# Designing a minibinder for a Gryllotalpicola PKD domain

A lysine stands at one end of this site, with the binder's aspartates gathered around its positive charge. From there a strand of alternating polar and hydrophobic residues runs toward the target's C-terminal loop, with an aromatic patch alongside. The target is a PKD domain-containing protein from Gryllotalpicola, possibly just one domain of it, and the binder has 67 residues. All structures and binding effects here are computed by a model, not measured.

Target sequence: MARFLVGNPTVVSEPDGWTIAGAETNFIASAGEREQAGELLGQPVTVHFTPVAYDWRYGDGMGQSAATPGLTWEASGLPAFSRTPTSHAYAERGTYAVTVTVEFAARYQFAGQGWADIAGTLGLTSDPITVTVKGVKTVLVGKTCDENPSGPGC

Starting binder: MEDKKVVRRHRDKDGQLMAEMYDDPDDPSSYIVKLYWKDSKGNWVEFYKFEVPKSPDGDNQFVRIVD

Backbone model:
Amino acid sequence: MARFLVGNPTVVSEPDGWTIAGAETNFIASAGEREQAGELLGQPVTVHFTPVAYDWRYGDGMGQSAATPGLTWEASGLPAFSRTPTSHAYAERGTYAVTVTVEFAARYQFAGQGWADIAGTLGLTSDPITVTVKGVKTVLVGKTCDENPSGPGC
Amino acid sequence: MEDKKVVRRHRDKDGQLMAEMYDDPDDPSSYIVKLYWKDSKGNWVEFYKFEVPKSPDGDNQFVRIVD
Repeated sequence: MARFLVGNPTVVSEPDGWTIAGAETNFIASAGEREQAGELLGQPVTVHFTPVAYDWRYGDGMGQSAATPGLTWEASGLPAFSRTPTSHAYAERGTYAVTVTVEFAARYQFAGQGWADIAGTLGLTSDPITVTVKGVKTVLVGKTCDENPSGPGC
Repeated sequence: MEDKKVVRRHRDKDGQLMAEMYDDPDDPSSYIVKLYWKDSKGNWVEFYKFEVPKSPDGDNQFVRIVD
């Protein structure tokens, strides 16, 4: 069955919805080929869209363009928090909204004839996901947990 | 075979991260701090560790996880 995804692209993060400042967070887009049908001059027209670029905005003013949607760490054979082509490391704690804009190349078929390329791309932007960036703060501990049961790590 | 005695432990409020401190079995003058994350299967998995020298007269380093 040849069905194309409809609607906006989606994004997920690893870890899911959180990370650690300074650690790489892995982002993966989900977008597929899509097709739209219509009419021109009384004849059927079909437009086929293929993803060709993934433009990331990480919510901290940083972004990048990638050629692939990304893969999980597991699918890539990498340990958690490894750098990937679609990963990002946040410098500061906070809550960030992350989007991906997928650029689609298009071609059309008019009246059942052969396919022709359409110049340019169509960009579709995902709904944002929220990533909470946690910190690891160094503390000094001078008393044992017996001496201070309320101390850090007790 | 090695019974590691946890000297300190801290978990973040969401239960996603954990830090544990142990005596370094190879160096009596240091502690080891390990960081763990909870994977999608619910298992705690170490992803980082570092050594902290013991301070005979003062404070030792440990970590807290903050939002």

The binder's fifth strand pairs with the target through backbone hydrogen bonds to Gly135, Lys137, Val139 and Val141. Binder Asp12, Asp14 and Asp67 form salt bridges with the lysine, target Lys134. Each candidate is made from the best design so far and compared with it.

## Around Lys134 and along the paired strand

The first candidate is D12A/Q16M/L17K, and predicted binding is weaker. In the starting binder, Asp12 pairs with target Lys134, Gln16 rests on target Trp18, and Leu17 touches both of these and target Ile20. The variant cannot be placed reliably. Removing an acid while adding a positive charge near Lys134 looks unfavorable, but the mutations cannot be judged separately.

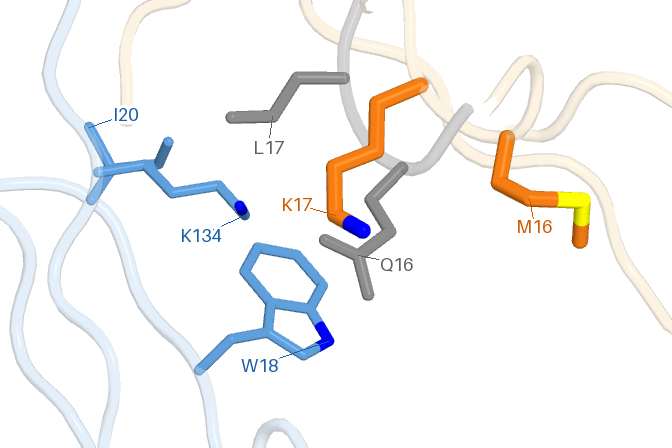
L17K and Q16M near target Trp18, Ile20 and Lys134, with old side chains in gray, new ones in orange and target residues in blue. Each close-up shows one of several predicted models, with close polar atoms joined by dashes; the text counts only contacts that most of the models share.

With D59F, predicted binding is essentially unchanged. The binder's Asp59 has no consistent partner, whereas the phenylalanine lies against target Leu140, and binder Asn60 picks up target Thr144. An extra hydrophobic contact from this loop apparently adds little, and the mutation is not kept.

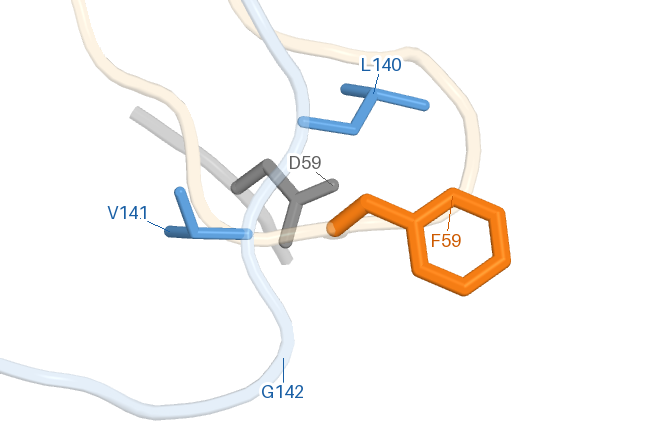
D59F beside target Leu140, Val141 and Gly142.

I65Y makes the binder much less likely to bind, by the model. Its Ile65 sits against target Lys134, and with tyrosine there the model finds no dependable arrangement of the complex. A compact, β-branched residue suits a strand and can nestle against a lysine's aliphatic stem; the longer ring may simply not fit.

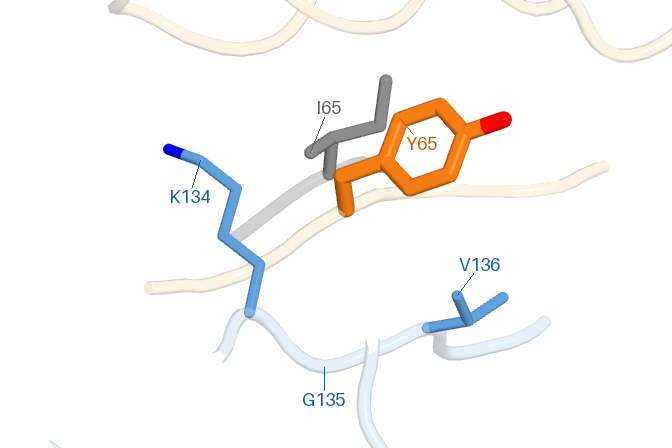
I65Y with target Lys134, Gly135 and Val136.

Predicted binding is reduced for R8L/F62M/V66A. The binder's Arg8 had donated hydrogen bonds to the backbone of target Lys143 and Pro152. Its Phe62 had covered target Val139, Val141, Pro152 and Gly153, and its Val66 had touched target Arg93 and Gly135. Leucine cannot make the arginine's bonds, but with the variant's position uncertain, no single mutation can be blamed.

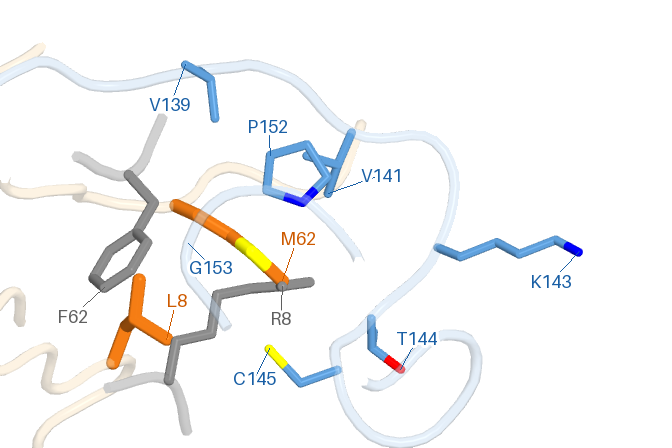
F62M and R8L among target Val139, Val141, Lys143, Cys145, Pro152 and Gly153.

N60P/R64V/V66E leaves predicted binding about where it was. All three binder positions retain their backbone bonds. Pro60 shifts its side-chain contact from target Val141 to Lys143 and Thr144, and Glu66 forms salt bridges with target Arg93 and Lys137. Small losses elsewhere, including binder Phe62 against target Val141, may offset these gains. The starting design stays.

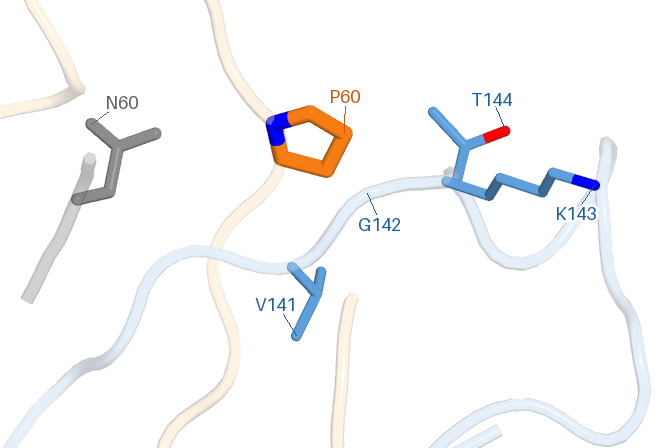
N60P near target Val141, Gly142, Lys143 and Thr144, with the old binder laid onto the new pose.

## The aromatic patch

For W37E, predicted binding is far weaker, and no convincing complex emerges. The binder's Trp37 spans target Trp18, Ala80 and Phe81. A broad indole suits that nonpolar surface, while glutamate is smaller and costly to take out of water. This single mutation suggests that the patch is a major anchor.

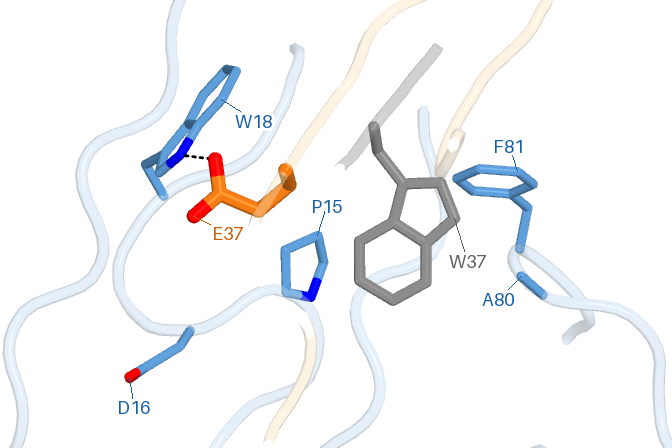
W37E facing target Pro15, Trp18, Ala80 and Phe81.

## The C-terminal loop and the binder's sheet

The candidate R8F/D59S is less likely to bind, by the model. Binder Phe8 makes no lasting contact where arginine reached into the target's C-terminal loop, and Ser59 only grazes target Val141. The backbone bond from binder Arg9 to target Gly153 also disappears. The pattern points toward position 8, although that mutation is not tested alone.

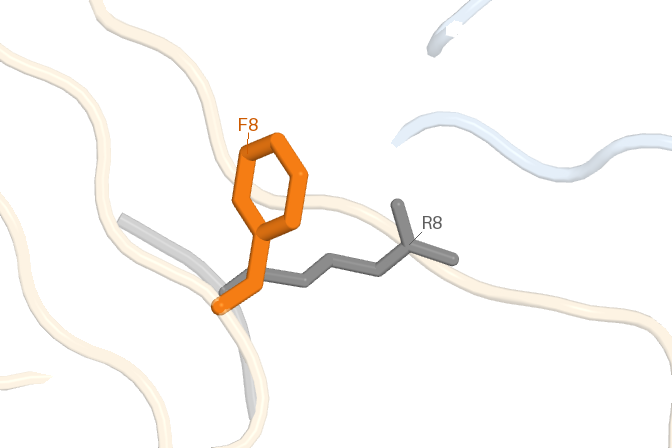
R8F with the old binder laid onto the new pose and no target residue close enough to be drawn.

F62L/V66Q gives stronger predicted binding. Both binder positions keep their backbone bonds. Leu62 touches target Val141 and Pro152, a smaller footprint than phenylalanine's, while Gln66 extends to target Lys137. Binder Gln61 gains a hydrogen bond to target Thr138, though Arg8 loses its bonds to the target loop. The strands may settle together better, but the contacts do not clearly explain the gain. Both mutations are carried forward.

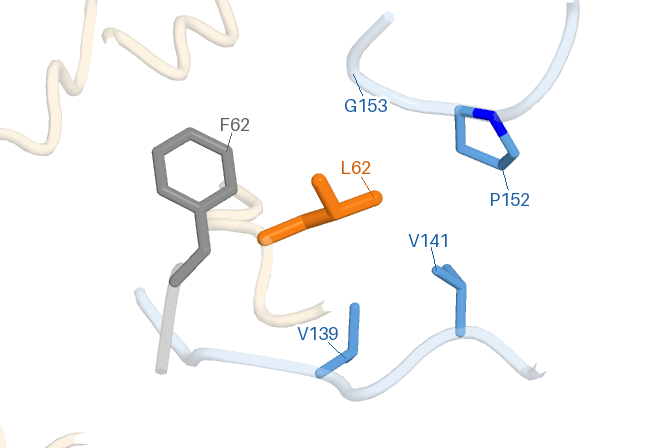
F62L against target Val139, Val141, Pro152 and Gly153.

After A19S, predicted binding is reduced. Neither residue holds a contact with the target, so the effect is presumably indirect, perhaps a hydroxyl disturbing the binder's own packing. Binder Leu35 loses target Val136, and binder Gln61 loses its hydrogen bond to target Thr138 and its contact with Leu140. The binder's Arg8 regains its hydrogen bonds, so these alone do not ensure a better prediction.

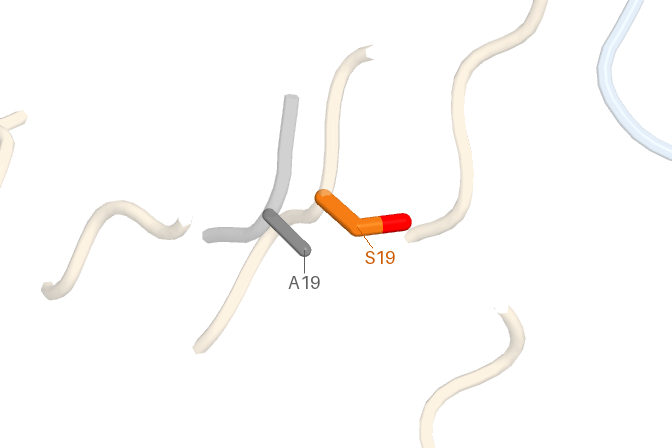
A19S, with no target residue close enough to be drawn.

Next comes Q16H/N60P/R64I, for which predicted binding is improved. Binder His16 stays on target Trp18, and Pro60 adds target Thr144 to the Lys143 contact that asparagine made. Ile64 keeps the backbone bond and now leans on target Lys137 and Val139, as a β-branched hydrophobic residue is well shaped to do. Binder Arg8 also recovers its hydrogen bonds. Proline appeared earlier in a neutral combination, and the credit here cannot be divided. All three mutations join the best design so far.

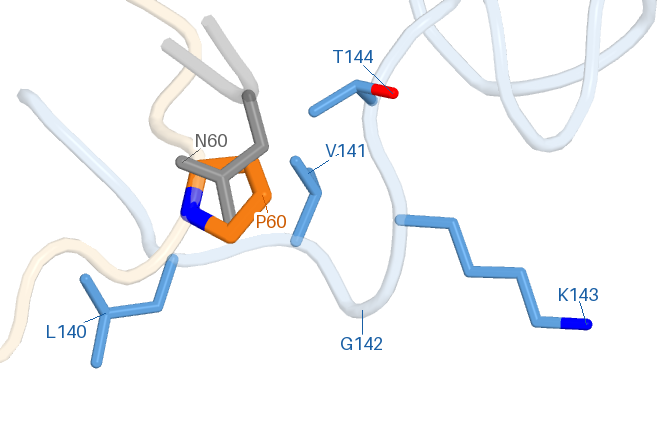
N60P alongside target Leu140, Val141, Gly142, Lys143 and Thr144.

## The two ends of the paired strand

Predicted binding is weaker with D67K. The binder's terminal residue keeps its backbone hydrogen bond with target Arg93, but exchanges a salt bridge to target Lys134 for a contact with Thr132. The likely cost is the charge reversal, which puts a lysine in an already positive neighborhood.

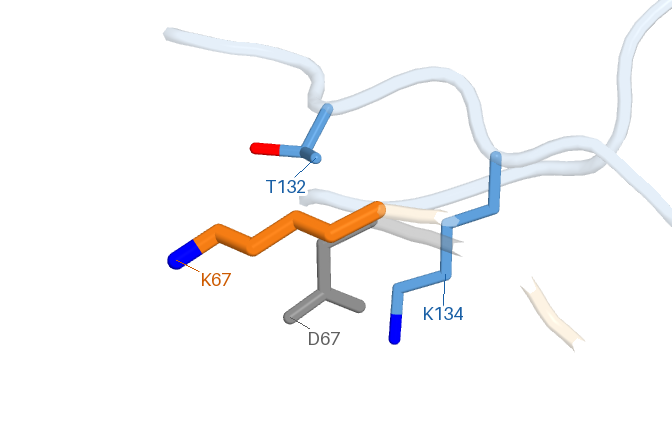
D67K near target Thr132 and Lys134.

L35N/S55T/P60G sharply reduces predicted binding, and the model cannot settle on a placement. The binder's Leu35 had covered target Val136, its Ser55 had brushed target Leu140, and its Pro60 had met the target loop. A polar amide against valine and a flexible glycine in place of proline are both plausible liabilities, but neither is isolated.

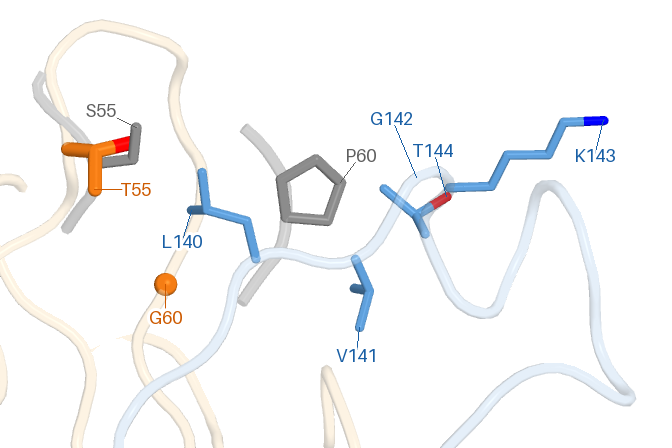
P60G and S55T near target Leu140 through Thr144, with the variant laid onto the earlier design's pose.

With R9I/P60M, predicted binding is much weaker. Binder Met60 retains the backbone bond to target Val141, but its side chain lies on that valine instead of Lys143 and Thr144. Ile9 loses the backbone bond to target Gly153, and neighboring Arg8 loses its hydrogen bonds and its contact with target Cys145. The grip on the loop seems to loosen as a whole, despite a new salt bridge between binder Asp59 and target Lys143. Either mutation could be responsible.

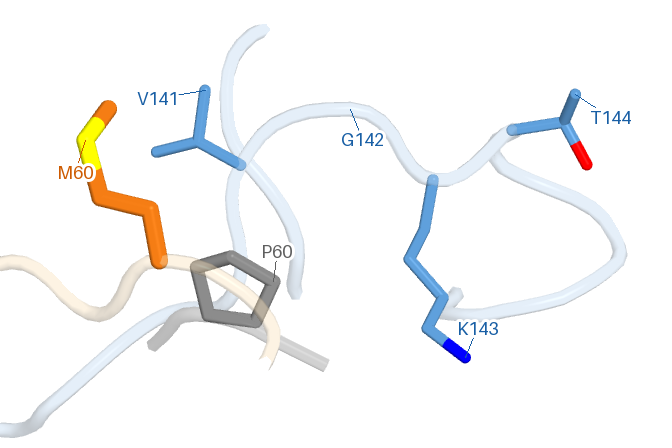
P60M next to target Val141, Gly142, Lys143 and Thr144.

Restoring the original valine with Q66V leaves predicted binding effectively unchanged. Both side chains touch target Arg93 and Lys137, and the backbone bond to target Gly135 persists. Glutamine stays, though this result hints that Leu62 was the more useful half of the earlier pair.

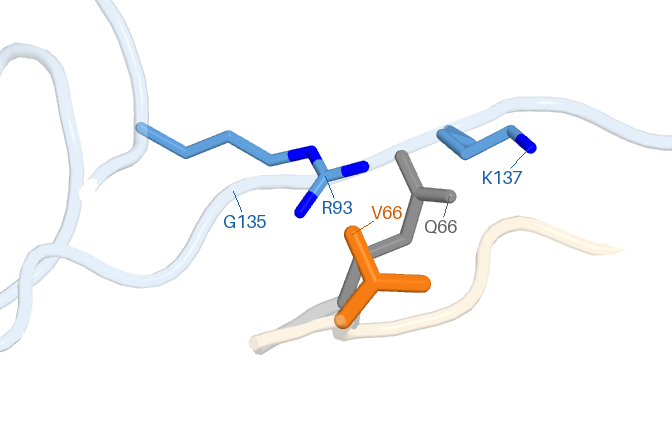
Q66V with target Arg93, Gly135 and Lys137.

## Between Trp18 and Arg93

L17G makes the design more likely to bind, by the model. The binder's Leu17 touched target Trp18, Ile20 and Lys134, while glycine only skims Trp18. Around it, binder Asp12 now lies against target Lys134, and binder Trp37 reaches target Pro15. Removing the side chain may let these neighbors seat more closely, or ease the backbone where the loop enters the strand. There are apparent costs: binder Lys13 approaches the like charge of target Lys134, and binder Phe50 and Gln66 lose side-chain contacts. Gly17 is carried forward.

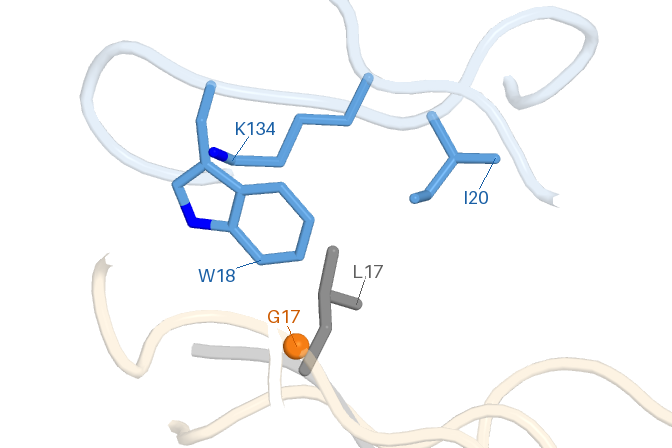
L17G beside target Trp18, Ile20 and Lys134.

For Y22F/Q66E, predicted binding is about the same. Binder position 22 has no regular contact with the target as either residue. Glu66 adds salt bridges to target Arg93 and Lys137, where glutamine contributed only its backbone bond to Gly135. Neither mutation is kept.

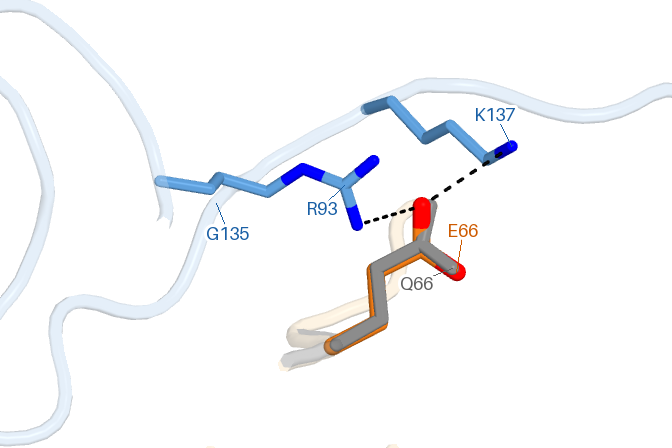
Q66E, from the Y22F/Q66E candidate, near target Arg93, Gly135 and Lys137.

Q66E alone also leaves predicted binding unchanged. The same salt bridges form, so the mutation at binder position 22 was probably not masking a benefit. Ion pairs near solvent often gain little over the hydration they replace, which would fit the similar behavior of valine, glutamine and glutamate here. Glutamine remains.

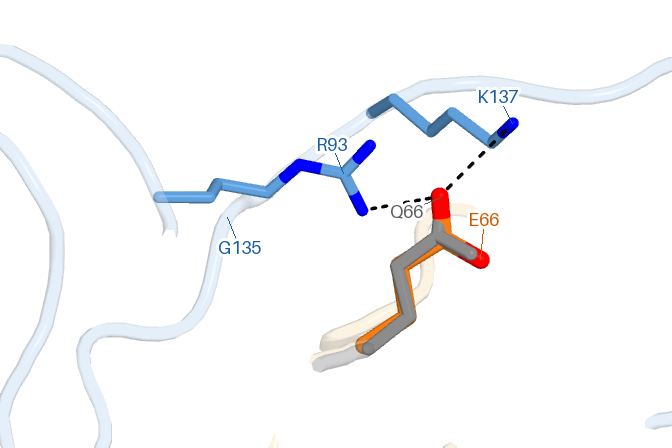
Q66E on its own, with target Arg93, Gly135 and Lys137.

R8L/G17L/Q66E yields far weaker predicted binding. Binder Glu66 forms its salt bridges again, and Leu17 recovers its old contacts, while Trp37 loses target Pro15. Binder Leu8 scarcely reaches target Gly153, and Arg9 loses its backbone bond to that glycine. Since Q66E is neutral alone, the drop probably comes from undoing the favorable glycine and losing the arginine, in unknown proportions.

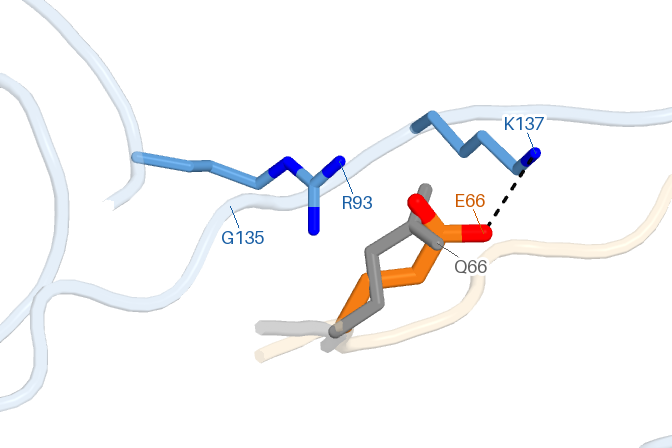
Q66E, from the R8L/G17L/Q66E candidate, beside target Arg93, Gly135 and Lys137.

## What the target wants

The best design overall carries Q16H/L17G/N60P/F62L/R64I/V66Q. Its predicted binding is far stronger than the starting design's, and the model is confident about its interface.

Final binder: MEDKKVVRRHRDKDGHGMAEMYDDPDDPSSYIVKLYWKDSKGNWVEFYKFEVPKSPDGDPQLVIIQD

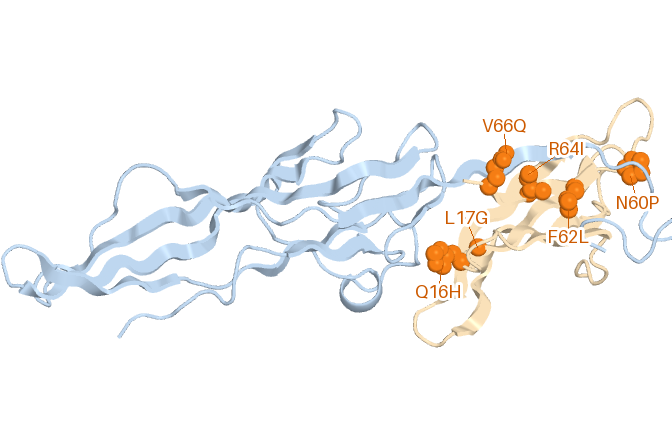
The final complex, with the target in pale blue, the binder in pale orange and side chains that differ from the start as orange spheres.

The predictions favor a binder strand that pairs with target Gly135 through Val141 and carries compact hydrophobic side chains. Isoleucine at binder position 65 is much preferred to tyrosine. Pro60, Leu62 and Ile64 fit well, though each arrived with other mutations. Position 66 keeps its backbone bond with valine, glutamine or glutamate, and added salt bridges there bring no predicted gain.

The target's aromatic patch calls for a large nonpolar residue such as binder Trp37, with Phe47 nearby and Leu35 over target Val136. At binder position 17, glycine is favored over leucine despite touching less. Around target Lys134, the model favors acids, most clearly binder Asp67, accompanied by Asp12 and Asp14. At the target's C-terminal loop, it appears to favor binder Arg8 and the backbone bond from Arg9: every candidate replacing either has weaker predicted binding, although none does so in isolation.

The changes to avoid, by these predictions, are an acid at binder position 37, a bulky ring at 65, a positive charge at 67 and serine at 19, a position that matters even without touching the target.